The starting design was a 71-residue minibinder that lay against its target, a four helix bundle protein from Candidatus Wildermuthbacteria, mainly through its third helix. All structures and outcomes here were computed, so each change in binding is a prediction rather than a measurement.

Target sequence: MNLNRWKTFTKSQQLLMIGSEIMRANVWQRKDDEKFLGALERGMHLIKLCQLDEKWQNAKAMLAGLQEEFQKFSTKSRVDDTSVLYRAL

Starting design: SEDDKEYKSYIKRFKKFLKNNPEGVDSEEDISFLKEMLKFFKKFLKSGKAGKKAEIIKLYIKLIELMLAAN

Folding the sequences together gives this model.
């Protein structure tokens, strides 16, 4: 997803797409590491695209709060799955 | 447990909502549903019963608050 394409979506559509990636991460956590990590990577990318989209200029603090909470979820889920990290090492 | 069953039911409803609304969130029914979801997730988090689900619930709360603010 590039910024020009992303700007063609409404705020509501953009949040639904982010929500879908978060739900995919929740579904695949501890079941499929590739799908889980892919959903986290895509979800964070979409949040960053929202931060570059002028439609959100009056909601920067709320987007930053969503980003922060996403980063916390991403970090804690990876730490809680340390058995996967140890096996990769 | 009965708490785990209720949580899973709400997650299943939220998952269907995300899949069934490709055009956006702007009907009165969608807003009412999101308010119900928000109320449940906040209550479940404050109850102390969330356990390992606390982080994903906090994330859903932030997402839903943005969805409501965008309308």
């Amino acid at each position: 997803m590039n910024l020009n394409r992303w700007k063609t979506f409404t705020k509501s559509q953009q949040l639904l797409m982010i929500g879908s990636e978060i739900m995919r991460a929740n579904v695949w956590q501890r079941k499929d590491d590739e799908k889980f990590l892919g959903a986290l990577e895509r979800g964070m990318h979409l949040i960053k695209l929202c931060q570059l989209d002028e439609k959100w200029q009056n909601a920067k603090a709320m987007l930053a709060g969503l980003q922060e909470e996403f980063q916390k979820f991403s970090t804690k889920s990876r730490v809680d799955d340390t058995s996967v990290l140890y096996r990769a090492l | 447990s009965e708490d785990d069953k209720e949580y899973k039911s709400y997650i299943k409803r939220f998952k269907k909502f995300l899949k069934n609304n490709p055009e956006g969130v702007d009907s009165e029914e969608d807003i009412s549903f999101l308010k119900e979801m928000l109320k449940f997730f906040k209550k479940f988090l404050k109850s102390g019963k969330a356990g390992k689900k606390a982080e994903i619930i906090k994330l859903y709360i932030k997402l839903i608050e943005l969805m409501l603010a965008a309308n």

Along binder helix 3, Leu59, Leu63, Leu66 and Met67 covered a largely hydrophobic surface that included target Leu15, Leu16, Ile22 and Phe73, while binder Tyr60 hydrogen-bonded to target Asn26. From helix 1, Phe14, Lys15 and Leu18 gathered around target Met23.

## Candidate 1

The predicted verdict on A69E with A70V was much weaker binding. Near the end of helix 3, Val70 settled against target Lys11, Leu15 and Trp56, which alanine had only grazed. Glu69 kept alanine's contact with target Met62. A charge beside that nonpolar side chain may have been costly, though the mutations were not tested separately. The starting design was retained.

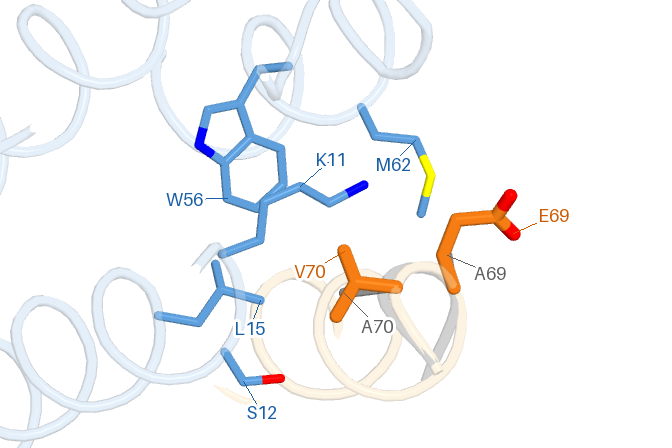
A70V and A69E, with old side chains in gray, new ones in orange, and target residues including Lys11, Leu15, Trp56 and Met62 in blue. These views use one predicted model apiece and draw its polar contacts as dashes; only those that persist from model to model count as bonds in the text.

## Candidate 2

E55S with A70V seemed to help binding in the prediction. In helix 3, Glu55 had formed a salt bridge with target Lys76 but also lay near the like-charged target Glu69. Serine gave up the bridge and removed the repulsion while still touching target Phe73 and Lys76. Val70 again met target Lys11, Leu15 and Trp56. Charge relief, fuller packing or both could explain the gain, and this became the best design so far.

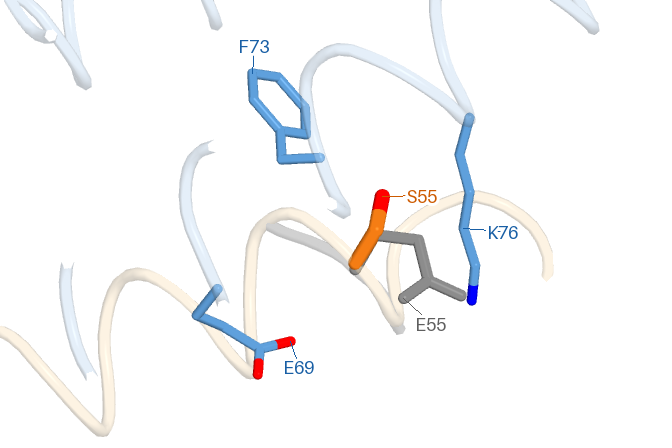
E55S beside target Glu69, Phe73 and Lys76.

## Candidate 3

S55P with L59E was a large predicted loss for binding, and no reliable complex emerged. Binder Leu59 had nestled among target Ile22, Glu69, Phe70 and Phe73. Glutamate would bring a charge into this oily site next to another acid, while proline could disturb helix 3. Neither was kept.

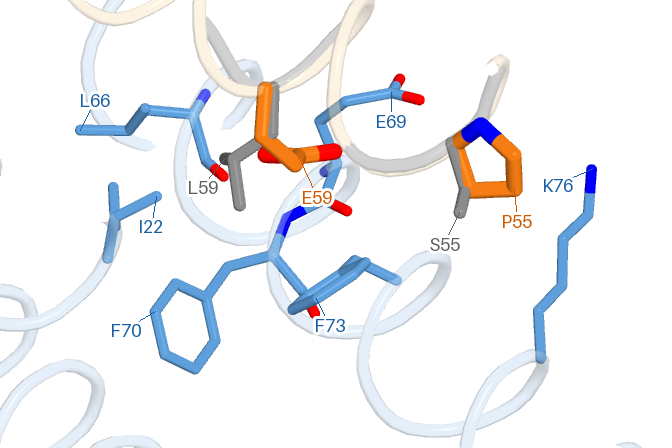
L59E and S55P, laid onto the earlier pose, near target Ile22, Glu69, Phe70, Phe73 and Lys76.

## Candidate 4

According to the prediction, the L59Y and L66W variant bound far worse than the best design so far. It could not be placed with confidence. Binder Leu66 had fitted against target Leu15, Trp56, Met62 and Leu66, two helical turns from binder Leu59. Bulky rings may have overfilled one or both sites.

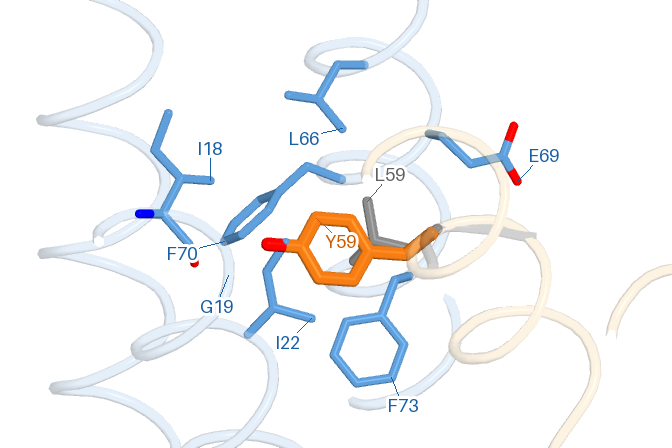
L59Y, superimposed on the earlier pose, among target Ile22, Glu69, Phe70 and Phe73.

## Candidate 5

For L18H with L66V, the computed verdict was that binding worsened greatly. In helix 1, His18 hydrogen-bonded to the backbone of target Leu16 but lost leucine's contact with target Gly19. The shorter Val66 no longer reached target Met62 or Leu66, and the backbone hydrogen bond from binder Val25 to target Ser12 disappeared. The new polar contact apparently could not repay these losses.

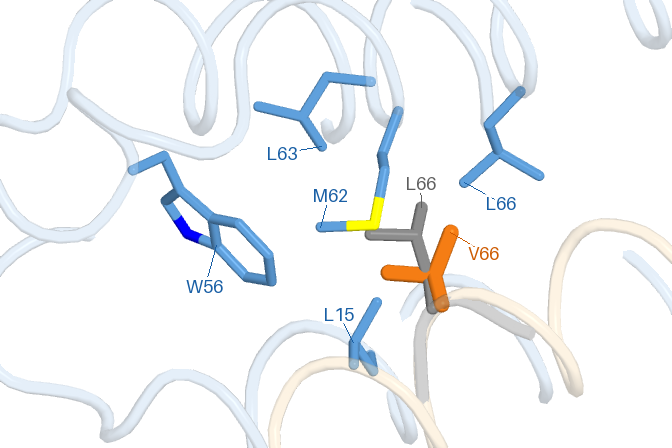
L66V facing target Leu15, Trp56, Met62, Leu63 and Leu66.

## Candidate 6

L18I with E23M seemed to hurt modelled binding severely. Binder Leu18 had rested on target Gly19 and Met23, whereas Glu23, in a binder loop, only brushed target Thr10 and Gln13. Isoleucine branches closer to the backbone and might have fitted poorly, but without a dependable pose the cause remained unclear.

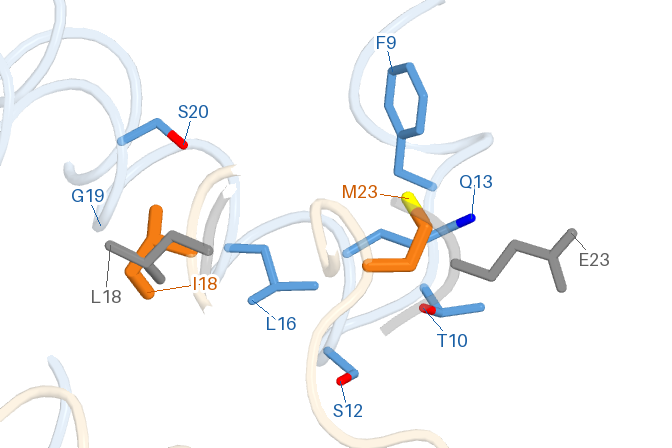
L18I and E23M, laid onto the earlier pose, near target Thr10, Gln13, Leu16 and Gly19.

## Candidate 7

Y60Q with V70W was a heavy loss for predicted binding. Gln60 still touched target Met23 but lacked tyrosine's packing against target Ile22 and its hydrogen bond to Asn26. Trp70 traded target Leu15 for Ala59, and the binder's hydrogen bond to target Ser12 was lost. Removing one ring or adding the other could have unsettled the fit.

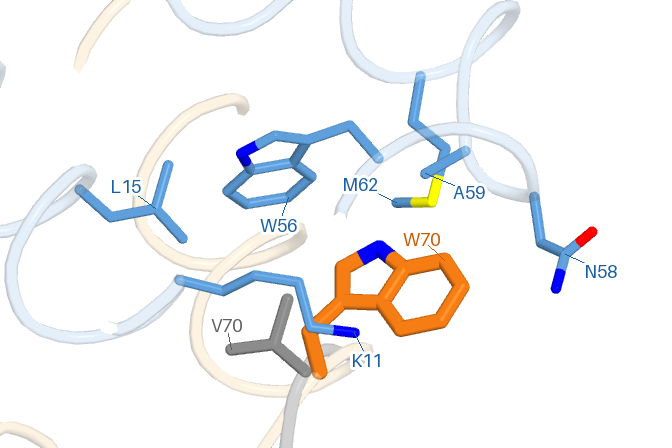
V70W beside target Lys11, Leu15, Trp56 and Ala59.

## Candidate 8

The F14A and K58R variant was predicted to bind about as well as the best design so far. Ala14 retained little of phenylalanine's contact with target Met23, while Arg58 in helix 3 formed a salt bridge with target Glu69, which lysine had simply leaned against. The effects may have been small or may have cancelled. Neither mutation was carried forward.

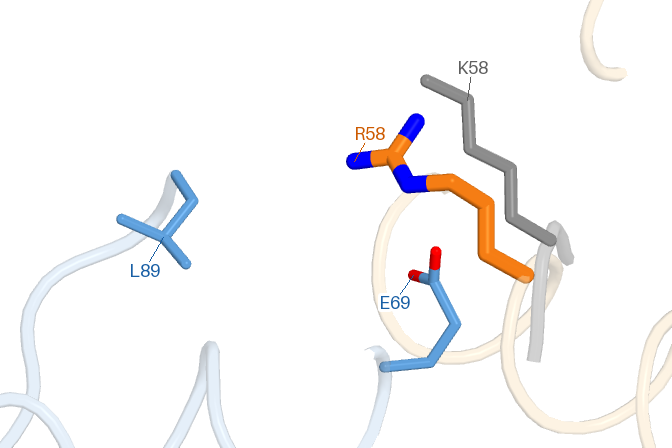
K58R with target Glu69 and Leu89.

## Candidate 9

The modelled verdict on L18Y with V25I was sharply poorer binding. Tyr18 added contact with target Leu16, but the loop residue Ile25 made no lasting contact, losing the hydrogen bond to target Ser12. Binder Tyr60 also lost its bond to target Asn26. Losses so far apart suggested that the larger side chains had shifted the binder.

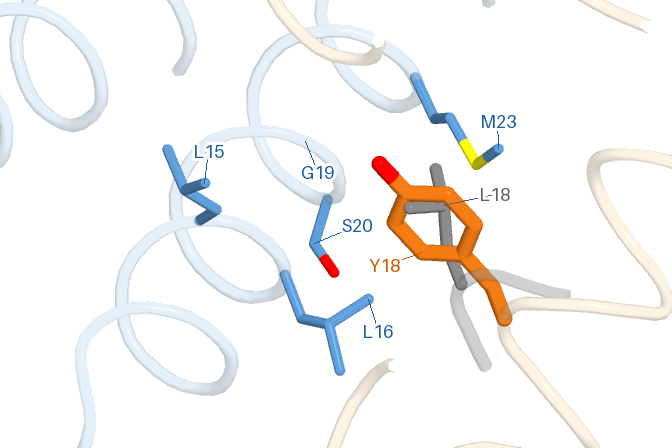
L18Y against target Leu16, Gly19 and Met23.

## Candidate 10

V25L with E65Q seemed not to matter for predicted binding. Leu25 lay against target Ser12 in place of valine's backbone hydrogen bond, perhaps an even exchange. Binder position 65, in helix 3, scarcely reached target Met62 with either side chain. The pair was set aside.

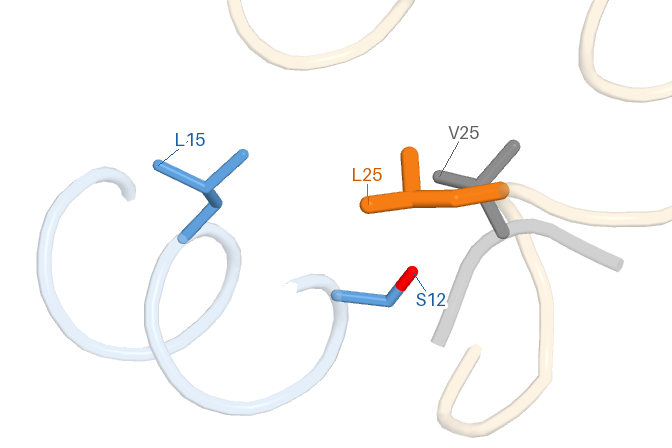
V25L near target Ser12 and Leu15.

## Candidate 11

L59R with L63F was a major computed loss for binding and left the pose uncertain. Arginine at binder position 59 might have paired with target Glu69, but it would also have carried a charge toward target Phe70 and Phe73. Phenylalanine may have crowded the spot where binder Leu63 had met target Leu15.

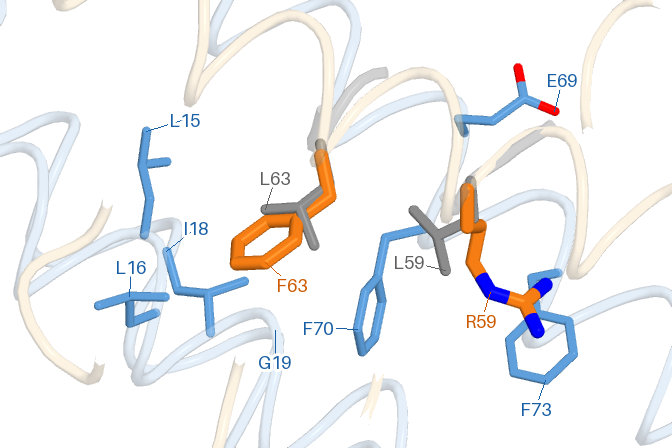
L59R and L63F, overlaid on the earlier pose, with target Leu15, Gly19, Glu69, Phe70 and Phe73.

## Candidate 12

According to the prediction, the E23Q and L63N variant bound much more weakly than the best design so far. No trustworthy arrangement was found. The loop mutation was chemically mild and peripheral, so the likelier cause was polar asparagine replacing the leucine that had covered target Leu15.

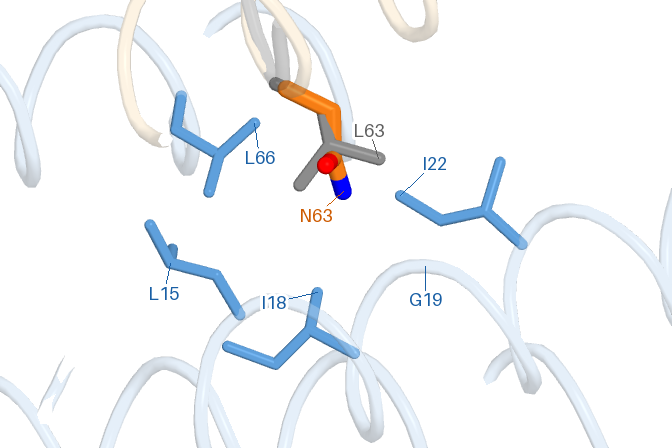
L63N, laid onto the earlier pose, near target Leu15, Ile18, Gly19 and Ile22.

## Candidate 13

For L59F with L66K, the predicted verdict was far weaker binding, with no settled pose. Phenylalanine preserved hydrophobicity but changed the shape presented to target Ile22 and Phe73. Lysine put a charge where leucine had touched target Leu15 and Trp56. Either could have been responsible.

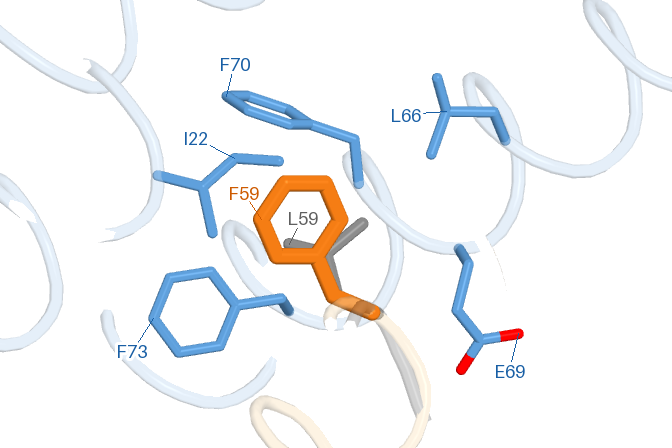
L59F, superimposed on the earlier pose, among target Ile22, Leu66, Phe70 and Phe73.

## Candidate 14

K15S with K58R appeared to make little difference to computed binding. Ser15 maintained lysine's contact with target Met23, and Arg58 again formed a salt bridge with target Glu69. That bridge had now appeared twice without a net gain, possibly because water competes well for surface charges. The best design so far was unchanged.

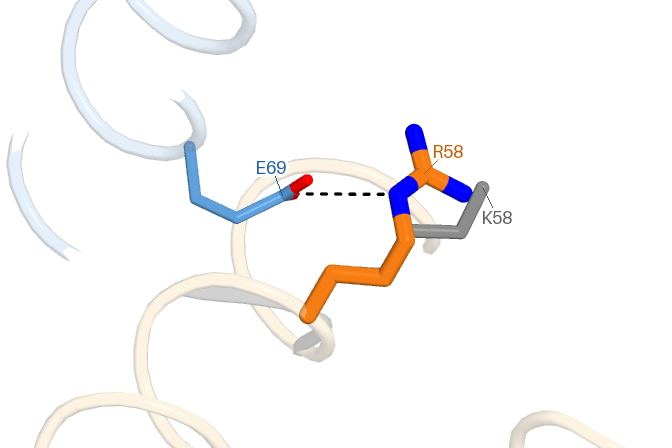
K58R beside target Glu69.

## Candidate 15

Y60F with A69S was binding-neutral in the prediction and was not adopted. Phe60 lost the hydrogen bond to target Asn26 but kept its ring against target Ile22 and Met23, and Ser69 touched target Met62 as alanine had. Read alongside candidate 7, this suggested that the ring mattered more than its hydroxyl.

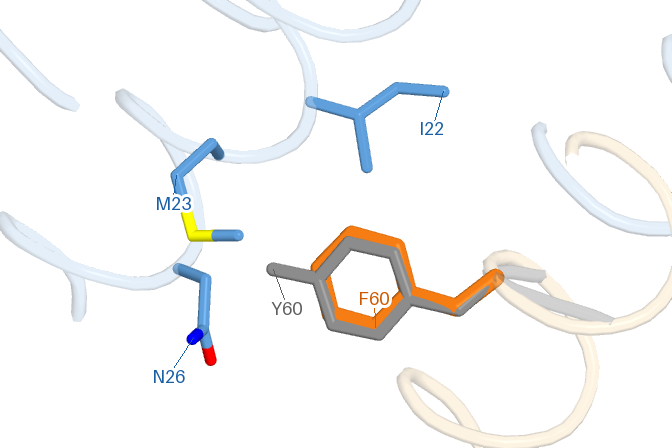
Y60F with target Ile22, Met23 and Asn26.

## Candidate 16

The F17L and M67L variant was predicted to bind better than the best design so far, and both mutations were kept. In helix 1, Leu17 only skimmed target Leu16, as phenylalanine had, and Leu67 covered target Leu15 and Leu16, like methionine. Elsewhere, binder Tyr7 and Glu23 gained hydrogen bonds to target Asn26 and Gln13, respectively, and binder Val25 reached target Leu16, although binder Leu66 left target Trp56. Contacts at the mutated positions did not explain the gain, which may have come from a subtle reseating of the binder.

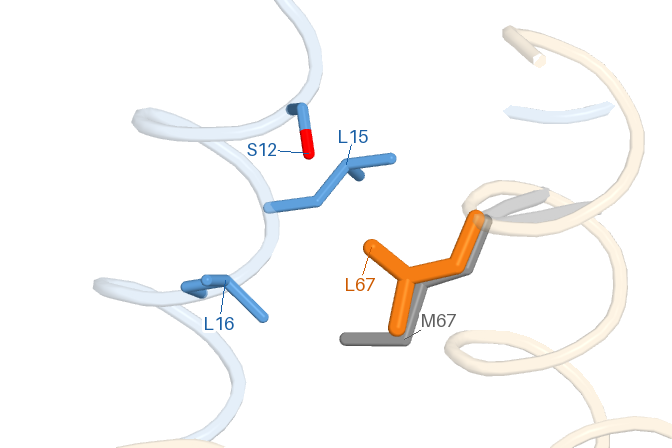
M67L beside target Ser12, Leu15 and Leu16.

## The final design

Candidate 16 was the best overall. It carried F17L, E55S, M67L and A70V, and its predicted binding was far better than that of the starting design.

Final sequence: SEDDKEYKSYIKRFKKLLKNNPEGVDSEEDISFLKEMLKFFKKFLKSGKAGKKASIIKLYIKLIELLLAVN

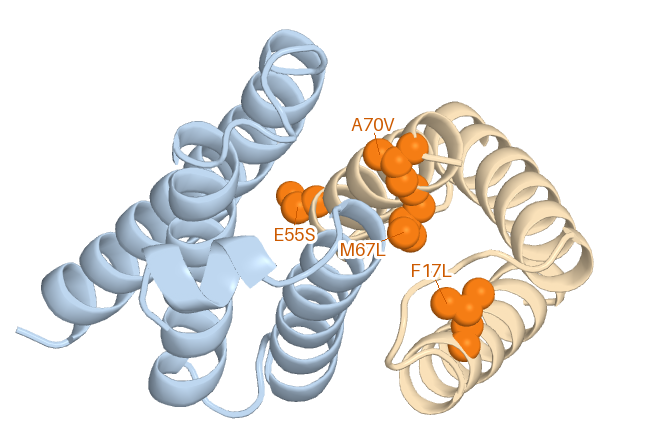
The final complex, with the target in pale blue, the binder in pale orange, and side chains that differ from the start as orange spheres.

The predictions favored a binder with a stripe of medium-sized aliphatic side chains along helix 3: leucine at 59, 63, 66 and 67, and valine at 70. These spanned the target from Phe73 and Ile22 to Leu15 and Trp56. The favored binder also had an aromatic ring at 60, leucine at 18 against target Met23, and a small neutral residue at 55 near target Glu69. Binder positions 14, 15, 58 and 65 tolerated the substitutions tried.

The predictions disfavored designs that put charged, polar or aromatic residues in place of the binder's leucines at 18, 59, 63 and 66, as well as those with glutamate at 69 or tryptophan at 70. Because mutations came in pairs, these preferences at single positions remained inferences. Overall, predicted binding seemed to depend more on closely fitting hydrophobic side chains than on extra bulk or an added salt bridge.